The target was a bacterial ABC-type polar-amino-acid transporter, possibly a single domain of it, with this sequence: MSAMVRIENVHKSFGGLRVLRGVSASCERSEVVCLIGRSGSGKSTLLRCVNHLEKPDAGRITVDGELIGYEDRGGRLVERRERDIERQRRDVGMVFQRFNLFPHLTAAENIALAPRRLRGLGKAEARELAVGALERVGLADKRDSYARHLSGGQQQRVAIARALAMEPKVLLFDEPTSALDPELVGEVLGVMRAVAEQGMTMLVVTHELRFAREVASQVLFMEDGVIVEAGPPGEVLARPRHERTRAFVSSVFR

Its site combined a hydrophobic strand and loop with helices rich in charged side chains. Facing it was a three-helix minibinder of 66 residues, which began as: MTREEQLDALAEVLVYYFNSDHLYKWYREFEPKKDKLTEAEEEMFEAVKRAIRVKEEQKERDRRRR

Computed backbone of the complex, before any changes:
């Protein structure tokens, strides 16, 4: 069987700016892949191609063997209808850099929103699902709290619970701690570690190299729209082969 | 965050989970009572409208790339 996520020769430009220049990578079931690199390296764009928030100009992405965003008609790719892309996204969870909680909804209501409207769950069933998701992130006691009463770390943990409630096959994290005060980073990383230990397949765009060192199965160092170096964290982070990787890692760990 | 940045963040979640048919259906639930919405309903309605606009702008860009 193929990898859970397969990225094959993906290109993406915005106007005349080439952001992805033929990127290939894979993530096996229950593996954690961390994408690292400087701002502008293409990391977030690549992640957003996996869930079709960005449309590749060329290349292919599959999740659980299904081609994302397109159908293959004799070697020619034809974009899927929006309804089909929505269906595919139910299997691909997303945790955004910003918390994106609706201020007028409680934590439980934020989590229940998509299950109620997309899965047709009744109010009580959706609430039970939301509370269960909050338990997984250690926030069951905040089920009826609004965002204004939650720390940034707690809001991001609610956002993780929201993604988990859709029961995805893969969970994407787009710089999930970069907007947090430093003292709150650890609690979000702790939840991510626990989710990974439960067997979730994860792709993580992050600059938290200690998290990558401790949790990742594979680290991809990106620069200028390409993967410069890839491998286990013990290689890429501890003994990088490329000078550009070494410079980046040194600047973060110093 | 500015109000515009806040609406963009809320719309981001809606754009991710809901196709245009869902968003327009949701819009039609609000539209008949738009002058009598609670503050909470107004916030959701504005987020839904922003999400619809994002989807429509993306469709227009896609047509121009052909």
């Amino acid at each position: 069987m193929s990898a859970m996520v397969r990225i094959e020769n993906v290109h993406k430009s915005f106007g005349g700016l080439r952001v992805l220049r033929g990127v290939s990578a894979s993530c096996e079931r229950s593996e954690v892949v961390c994408l690292i690199g400087r701002s502008g390296s293409g990391k977030s764009t690549l992640l957003r191609c996996v869930n079709h928030l960005e449309k590749p100009d060329a290349g292919r992405i599959t999740v659980d063997g299904e081609l994302i965003g397109y159908e293959d008609r004799g070697g020619r790719l034809v974009e899927r209808r929006e309804r089909d892309i929505e269906r595919q996204r139910r299997d691909v969870g997303m945790v955004f850099q910003r918390f994106n909680l609706f201020p007028h909804l409680t934590a439980a209501e934020n989590i229940a929103l998509a299950p109620r409207r997309l899965r047709g769950l009744g109010k009580a069933e959706a609430r039970e699902l939301a509370v269960g998701a909050l338990e997984r992130v250690g926030l069951a006691d905040k089920r009826d709290s609004y965002a204004r009463h939650l720390s940034g770390g707690q809001q991001q943990r609610v956002a993780i619970a929201r993604a988990l409630a859709m029961e995805p096959k893969v969970l994407l994290f787009d710089e999930p701690t970069s907007a947090l005060d430093p003292e709150l980073v650890g609690e979000v990383l702790g939840v991510m570690r626990a989710v990974a230990e439960q067997g979730m397949t994860m792709l993580v765009v992050t600059h938290e190299l200690r998290f990558a060192r401790e949790v990742a199965s594979q680290v991809l160092f990106m620069e200028d729209g390409v993967i410069v170096e890839a491998g286990p964290p013990g290689e890429v982070l501890a003994r990088p082969r490329h000078e550009r990787t070494r410079a980046f890692v040194s600047s973060v760990f110093r | 965050m500015t109000r515009e940045e806040q609406l963009d963040a809320l719309a981001e979640v809606l754009v991710y989970y809901f196709n245009s048919d869902h968003l327009y259906k949701w819009y039609r639930e609000f539209e008949p009572k738009k002058d009598k919405l609670t503050e909470a309903e107004e916030e959701m309605f504005e987020a839904v409208k922003r999400a619809i606009r994002v989807k429509e702008e993306q469709k227009e860009r896609d047509r121009r790339r052909r």

The binder's first helix lay across target Met94, Phe96, Asn100 and Phe102. The following loop and second helix met target Glu82, Glu86, Arg117 and Leu118, while the third helix reached target His104 and formed several salt bridges. All structures and changes in binding described here were computed, not measured.

With Asn19→Asp installed, the design was predicted to bind about as well as the starting binder. In the loop after the first helix, Asn19 had hydrogen-bonded to target Glu86 through both side chain and backbone. Aspartate lost those bonds and brought like charges together, although it added contact with target Arg83, which may have compensated. The starting design remained the running best.

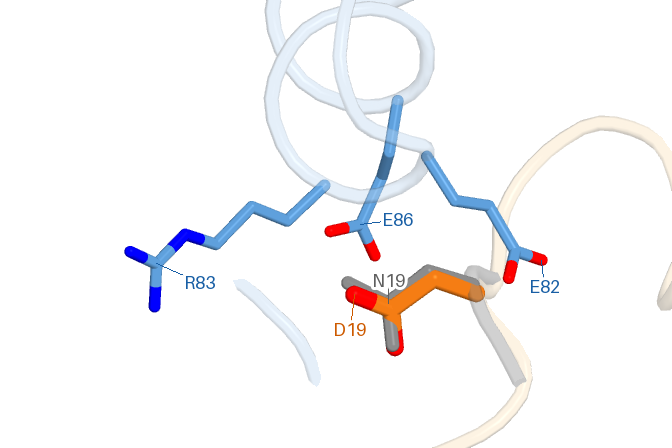
Binder edit Asn19→Asp, with the old side chain in gray, the new one in orange, and target Glu82, Arg83 and Glu86 in blue. Each close-up shows one of several predicted models, with close polar atoms joined by dashes; the text goes by what most predictions agree on, which may be fewer bonds.

The design carrying Glu12→Tyr underperformed the running best in predicted binding. Glu12, in the first helix, had rested against target Phe96 and hydrogen-bonded to target Asn100. Two aromatic rings can pack favorably, but the tyrosine only grazed Phe96, apparently giving up a polar bond for little in return. The edit was dropped.

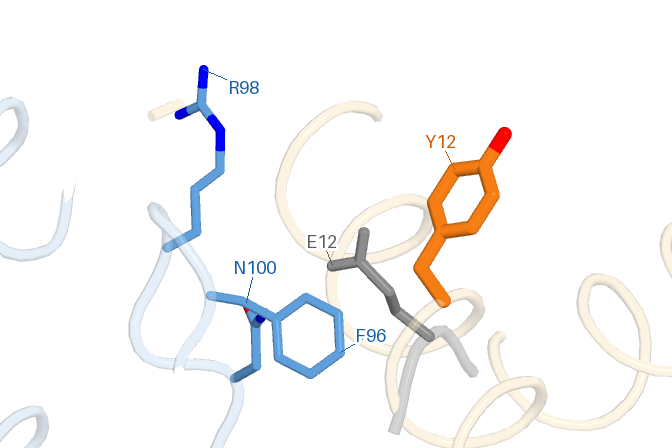
Binder edit Glu12→Tyr with target Phe96, Arg98 and Asn100.

With His22→Lys, predicted binding went up. The histidine, in the second helix, had touched only target Leu118. Lysine kept that contact and formed a salt bridge with target Glu86, as its long hydrocarbon stem and charged tip allow. This bridge plausibly outweighed the nearby positive charge of target Arg90 and the loss of the first helix's hydrogen bonds to target Asn100. This design became the running best, and Lys22 was carried forward.

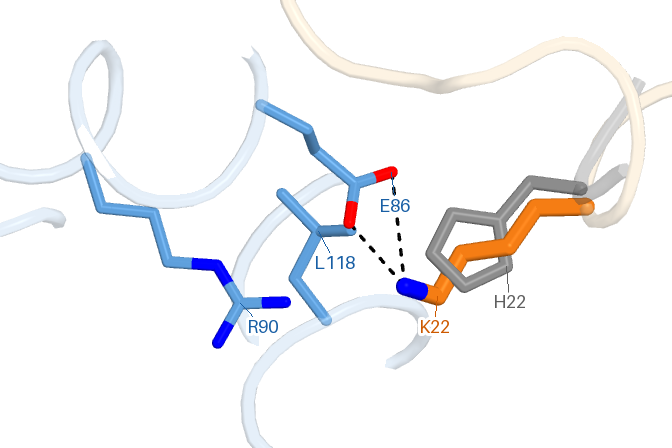
Binder edit His22→Lys with target Glu86, Arg90 and Leu118.

In modelled binding, the Leu14→Tyr design was severely impaired. Both side chains lay against target Phe102 from the first helix, but with tyrosine present, binder Leu10 lost its own contact with that ring. The larger, more polar side chain may have disrupted a close hydrophobic fit shared among several residues. Leucine stayed.

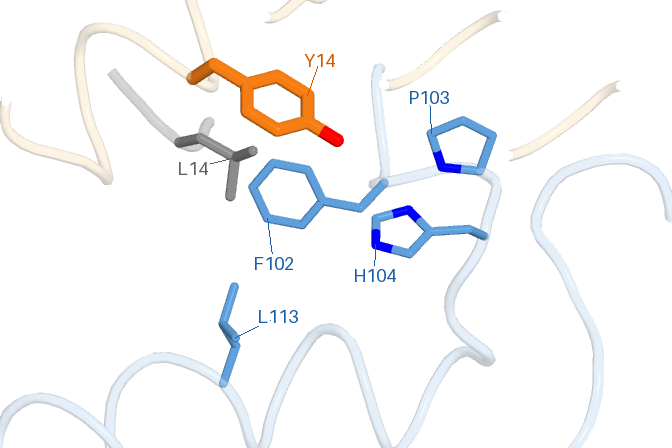
Binder edit Leu14→Tyr with target Phe102, Pro103, His104 and Leu113.

With Val13→Arg installed, the design was predicted to be a far inferior binder. Valine, also in the first helix, had nestled against target Asn100 and Arg162. Arginine instead touched target Phe96 and Phe102 and hydrogen-bonded to the backbone of target Arg98 and Phe99, while binder Leu10 came away from Asn100 and Phe102. The new bonds probably could not repay the cost of fitting a long, charged side chain into a compact space, and the edit was discarded.

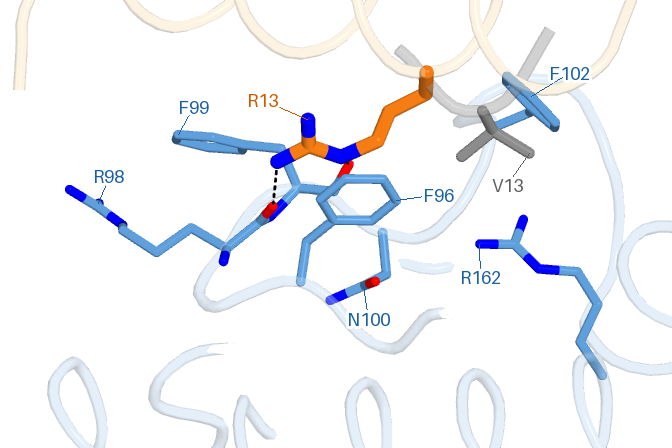
Binder edit Val13→Arg with target Phe96, Arg98, Phe99, Asn100, Phe102 and Arg162.

The design carrying Asn19→Met fell far short of the running best in computed binding. Methionine lay against target Glu82, Arg83 and Glu86 but made neither of asparagine's hydrogen bonds to Glu86. Aspartate had lost those bonds without evident cost, albeit before Lys22 was present, so the likelier problem was a long, nonpolar side chain among charged neighbors.

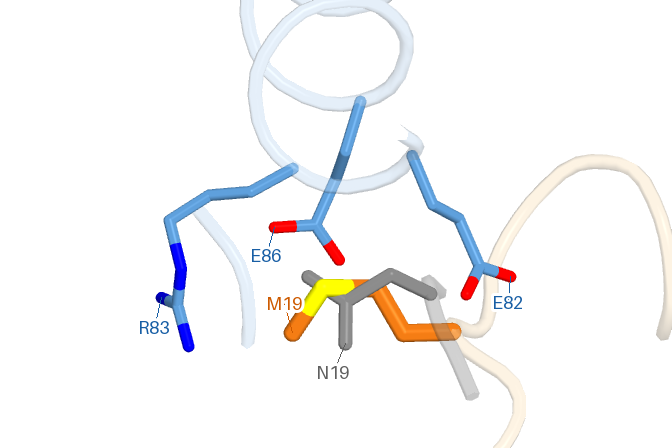
Binder edit Asn19→Met with target Glu82, Arg83 and Glu86.

With Asn19→Lys, expected binding went down. Lysine preserved the backbone hydrogen bond to target Glu86 but lost the side-chain one, and it formed no salt bridge with either neighboring target glutamate. Taken together, the substitutions suggested that this loop position suited a short, polar side chain more than a complementary charge. Asparagine was retained.

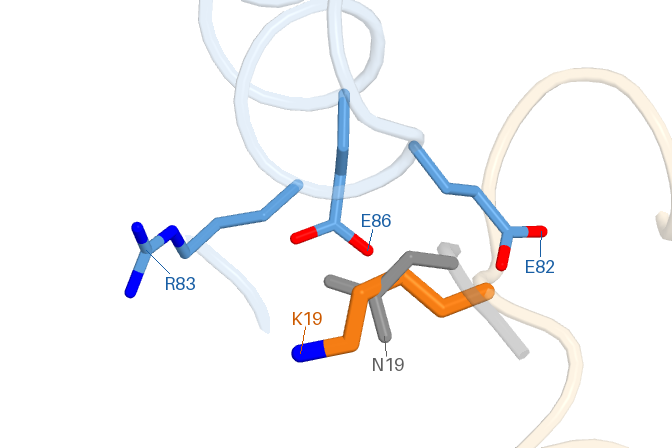
Binder edit Asn19→Lys with target Glu82, Arg83 and Glu86.

As for the Ala9→Gly design, its predicted binding was impaired. Alanine, in the first helix, had fitted against target Arg98 and Asn100. Glycine made a backbone hydrogen bond to Asn100 but gave up that packing, and binder Glu12 lost a salt bridge to Arg98. Glycine's flexibility also tends to destabilize helices, which may have added to the cost. Alanine stayed.

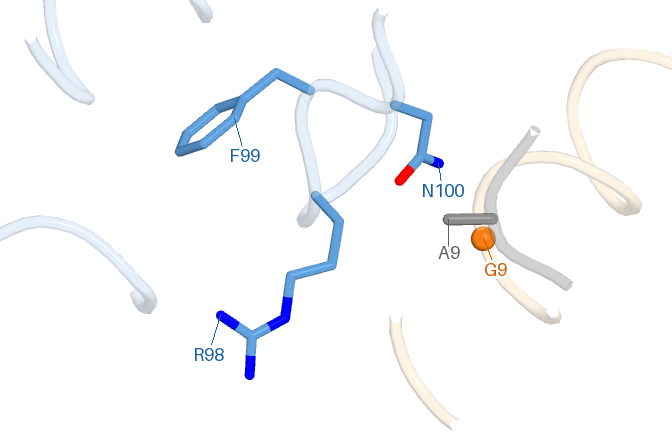
Binder edit Ala9→Gly with target Arg98, Phe99 and Asn100.

With Glu29→Gln in place, the design was modelled as a roughly equivalent binder. Removing this second-helix charge reduced a salt bridge with target Arg117 to a glancing contact. Salt bridges exposed to water often contribute little, which may have been the case here. The running best did not change.

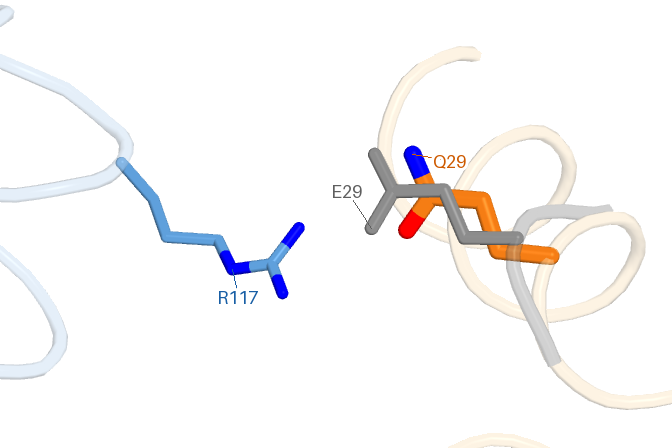
Binder edit Glu29→Gln with target Arg117.

The design carrying Lys55→Glu roughly matched the running best in predicted binding. Binder Lys55, in the third helix, had paired with target Glu82 while sitting near the like charge of target Arg89. Glutamate removed both interactions and placed a negative charge beside Glu82. The contacts did not readily explain why this reversal was tolerated, and it was not kept.

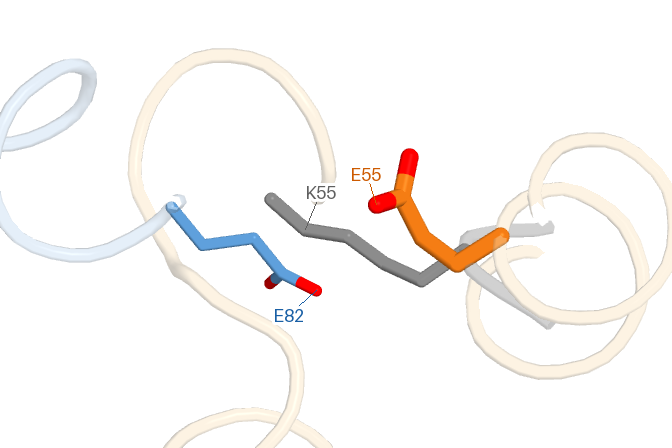
Binder edit Lys55→Glu with target Glu82.

With Glu43→Ser, computed binding stayed about where it was. From the third helix, glutamate had lain along target Phe102, Pro103 and His104, hydrogen-bonding to the histidine's backbone and side chain. Serine merely brushed Pro103. Either those interactions were worth little, or gains elsewhere, such as binder Phe18 meeting target Leu113, offset them. Glutamate remained.

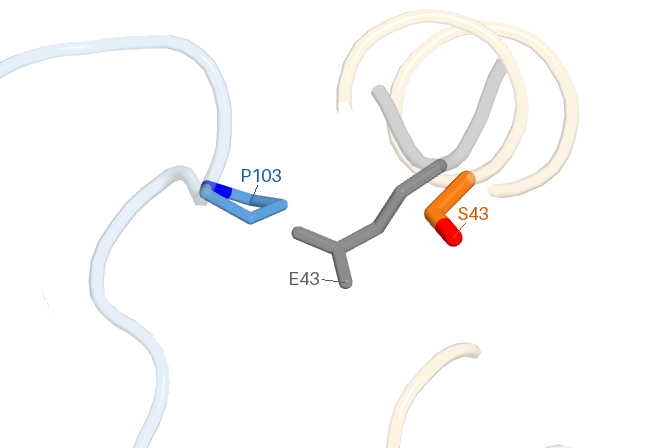
Binder edit Glu43→Ser with target Pro103, the old binder superimposed on the new pose.

In predicted binding, the Arg65→Lys design was essentially unchanged. Arginine, near the end of the third helix, had formed a salt bridge with target Asp57, whereas lysine found no lasting partner. That outlying bridge therefore seemed dispensable, but the edit offered no gain and was left behind.

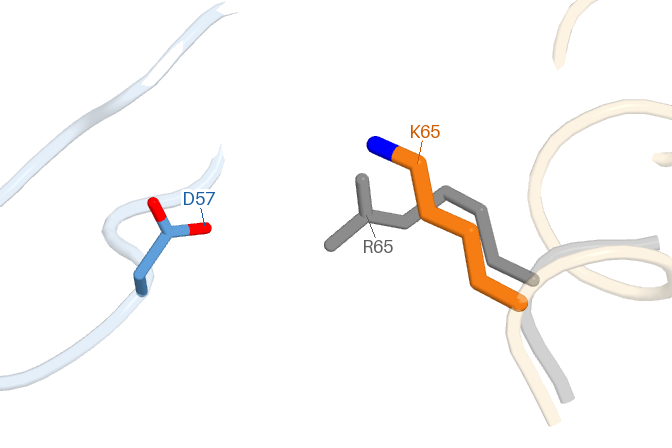
Binder edit Arg65→Lys with target Asp57.

With Lys59→Arg installed, the design was expected to be a comparable binder. Either side chain reached from the third helix to form a salt bridge with target Glu82, so the conserved charge and partner probably accounted for the result. Lysine stayed.

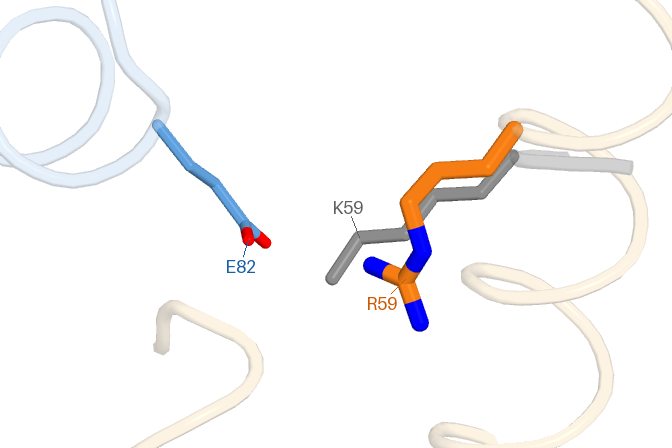
Binder edit Lys59→Arg with target Glu82.

The design carrying Met44→Tyr came out about level with the running best in modelled binding. This third-helix position kept its contact with target Phe102 and exchanged target Leu113 for His104. There appeared to be more room for a ring here than at binder position 14, although both faced the same phenylalanine. The edit was not adopted.

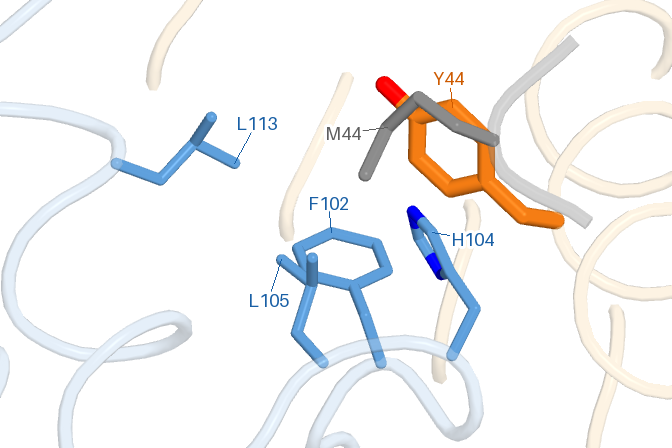
Binder edit Met44→Tyr with target Phe102, His104, Leu105 and Leu113.

With Tyr16→Phe, predicted binding rose. The first-helix tyrosine had sat among target Asn51, Leu53, Arg89, Met94 and Phe96, hydrogen-bonding to the backbone of target Val92. Phenylalanine lost that bond but kept those neighbors and the backbone bond to Arg89, and it added target Gly93. A buried hydroxyl must shed its water, and here its hydrogen bond may not have covered that cost. The edit was kept.

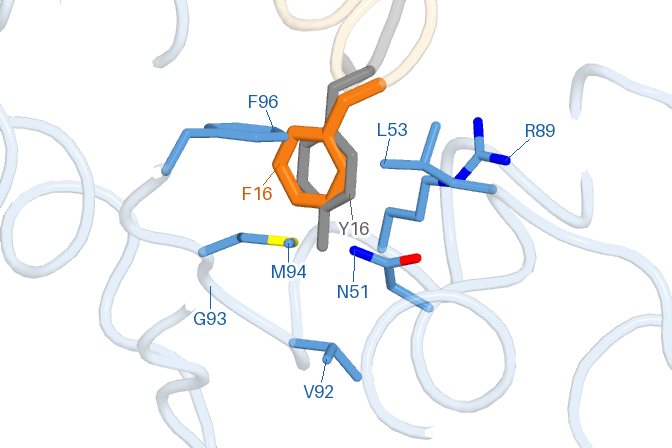
Binder edit Tyr16→Phe with target Asn51, Leu53, Arg89, Val92, Gly93, Met94 and Phe96.

The best design overall combined His22→Lys with Tyr16→Phe and was predicted to bind far better than the start, with a confidently modelled interface. Its sequence was: MTREEQLDALAEVLVFYFNSDKLYKWYREFEPKKDKLTEAEEEMFEAVKRAIRVKEEQKERDRRRR

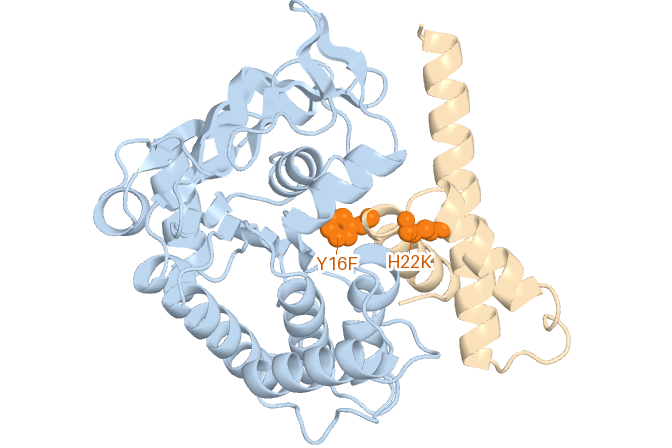
The whole final complex, with the target in pale blue, the binder in pale orange, and the side chains from Tyr16→Phe and His22→Lys as orange spheres.

Against this target, the predictions favored an interface carried by a closely fitted first helix. On the binder, that meant alanine rather than glycine at position 9, glutamate rather than tyrosine at 12, a compact valine at 13, leucine at 14 against target Phe102, and an aromatic ring without a hydroxyl at 16 beside target Met94 and Phe96. Around target Glu86, they favored a short, polar residue at binder position 19 and a salt-bridging lysine at 22.

Binder positions 29, 43, 44, 55, 59 and 65 each tolerated the one edit tried there, even when it removed a salt bridge or hydrogen bonds. What the predictions most disfavored was added bulk or charge at binder positions 13 and 14, and a long side chain, especially a nonpolar one, at 19.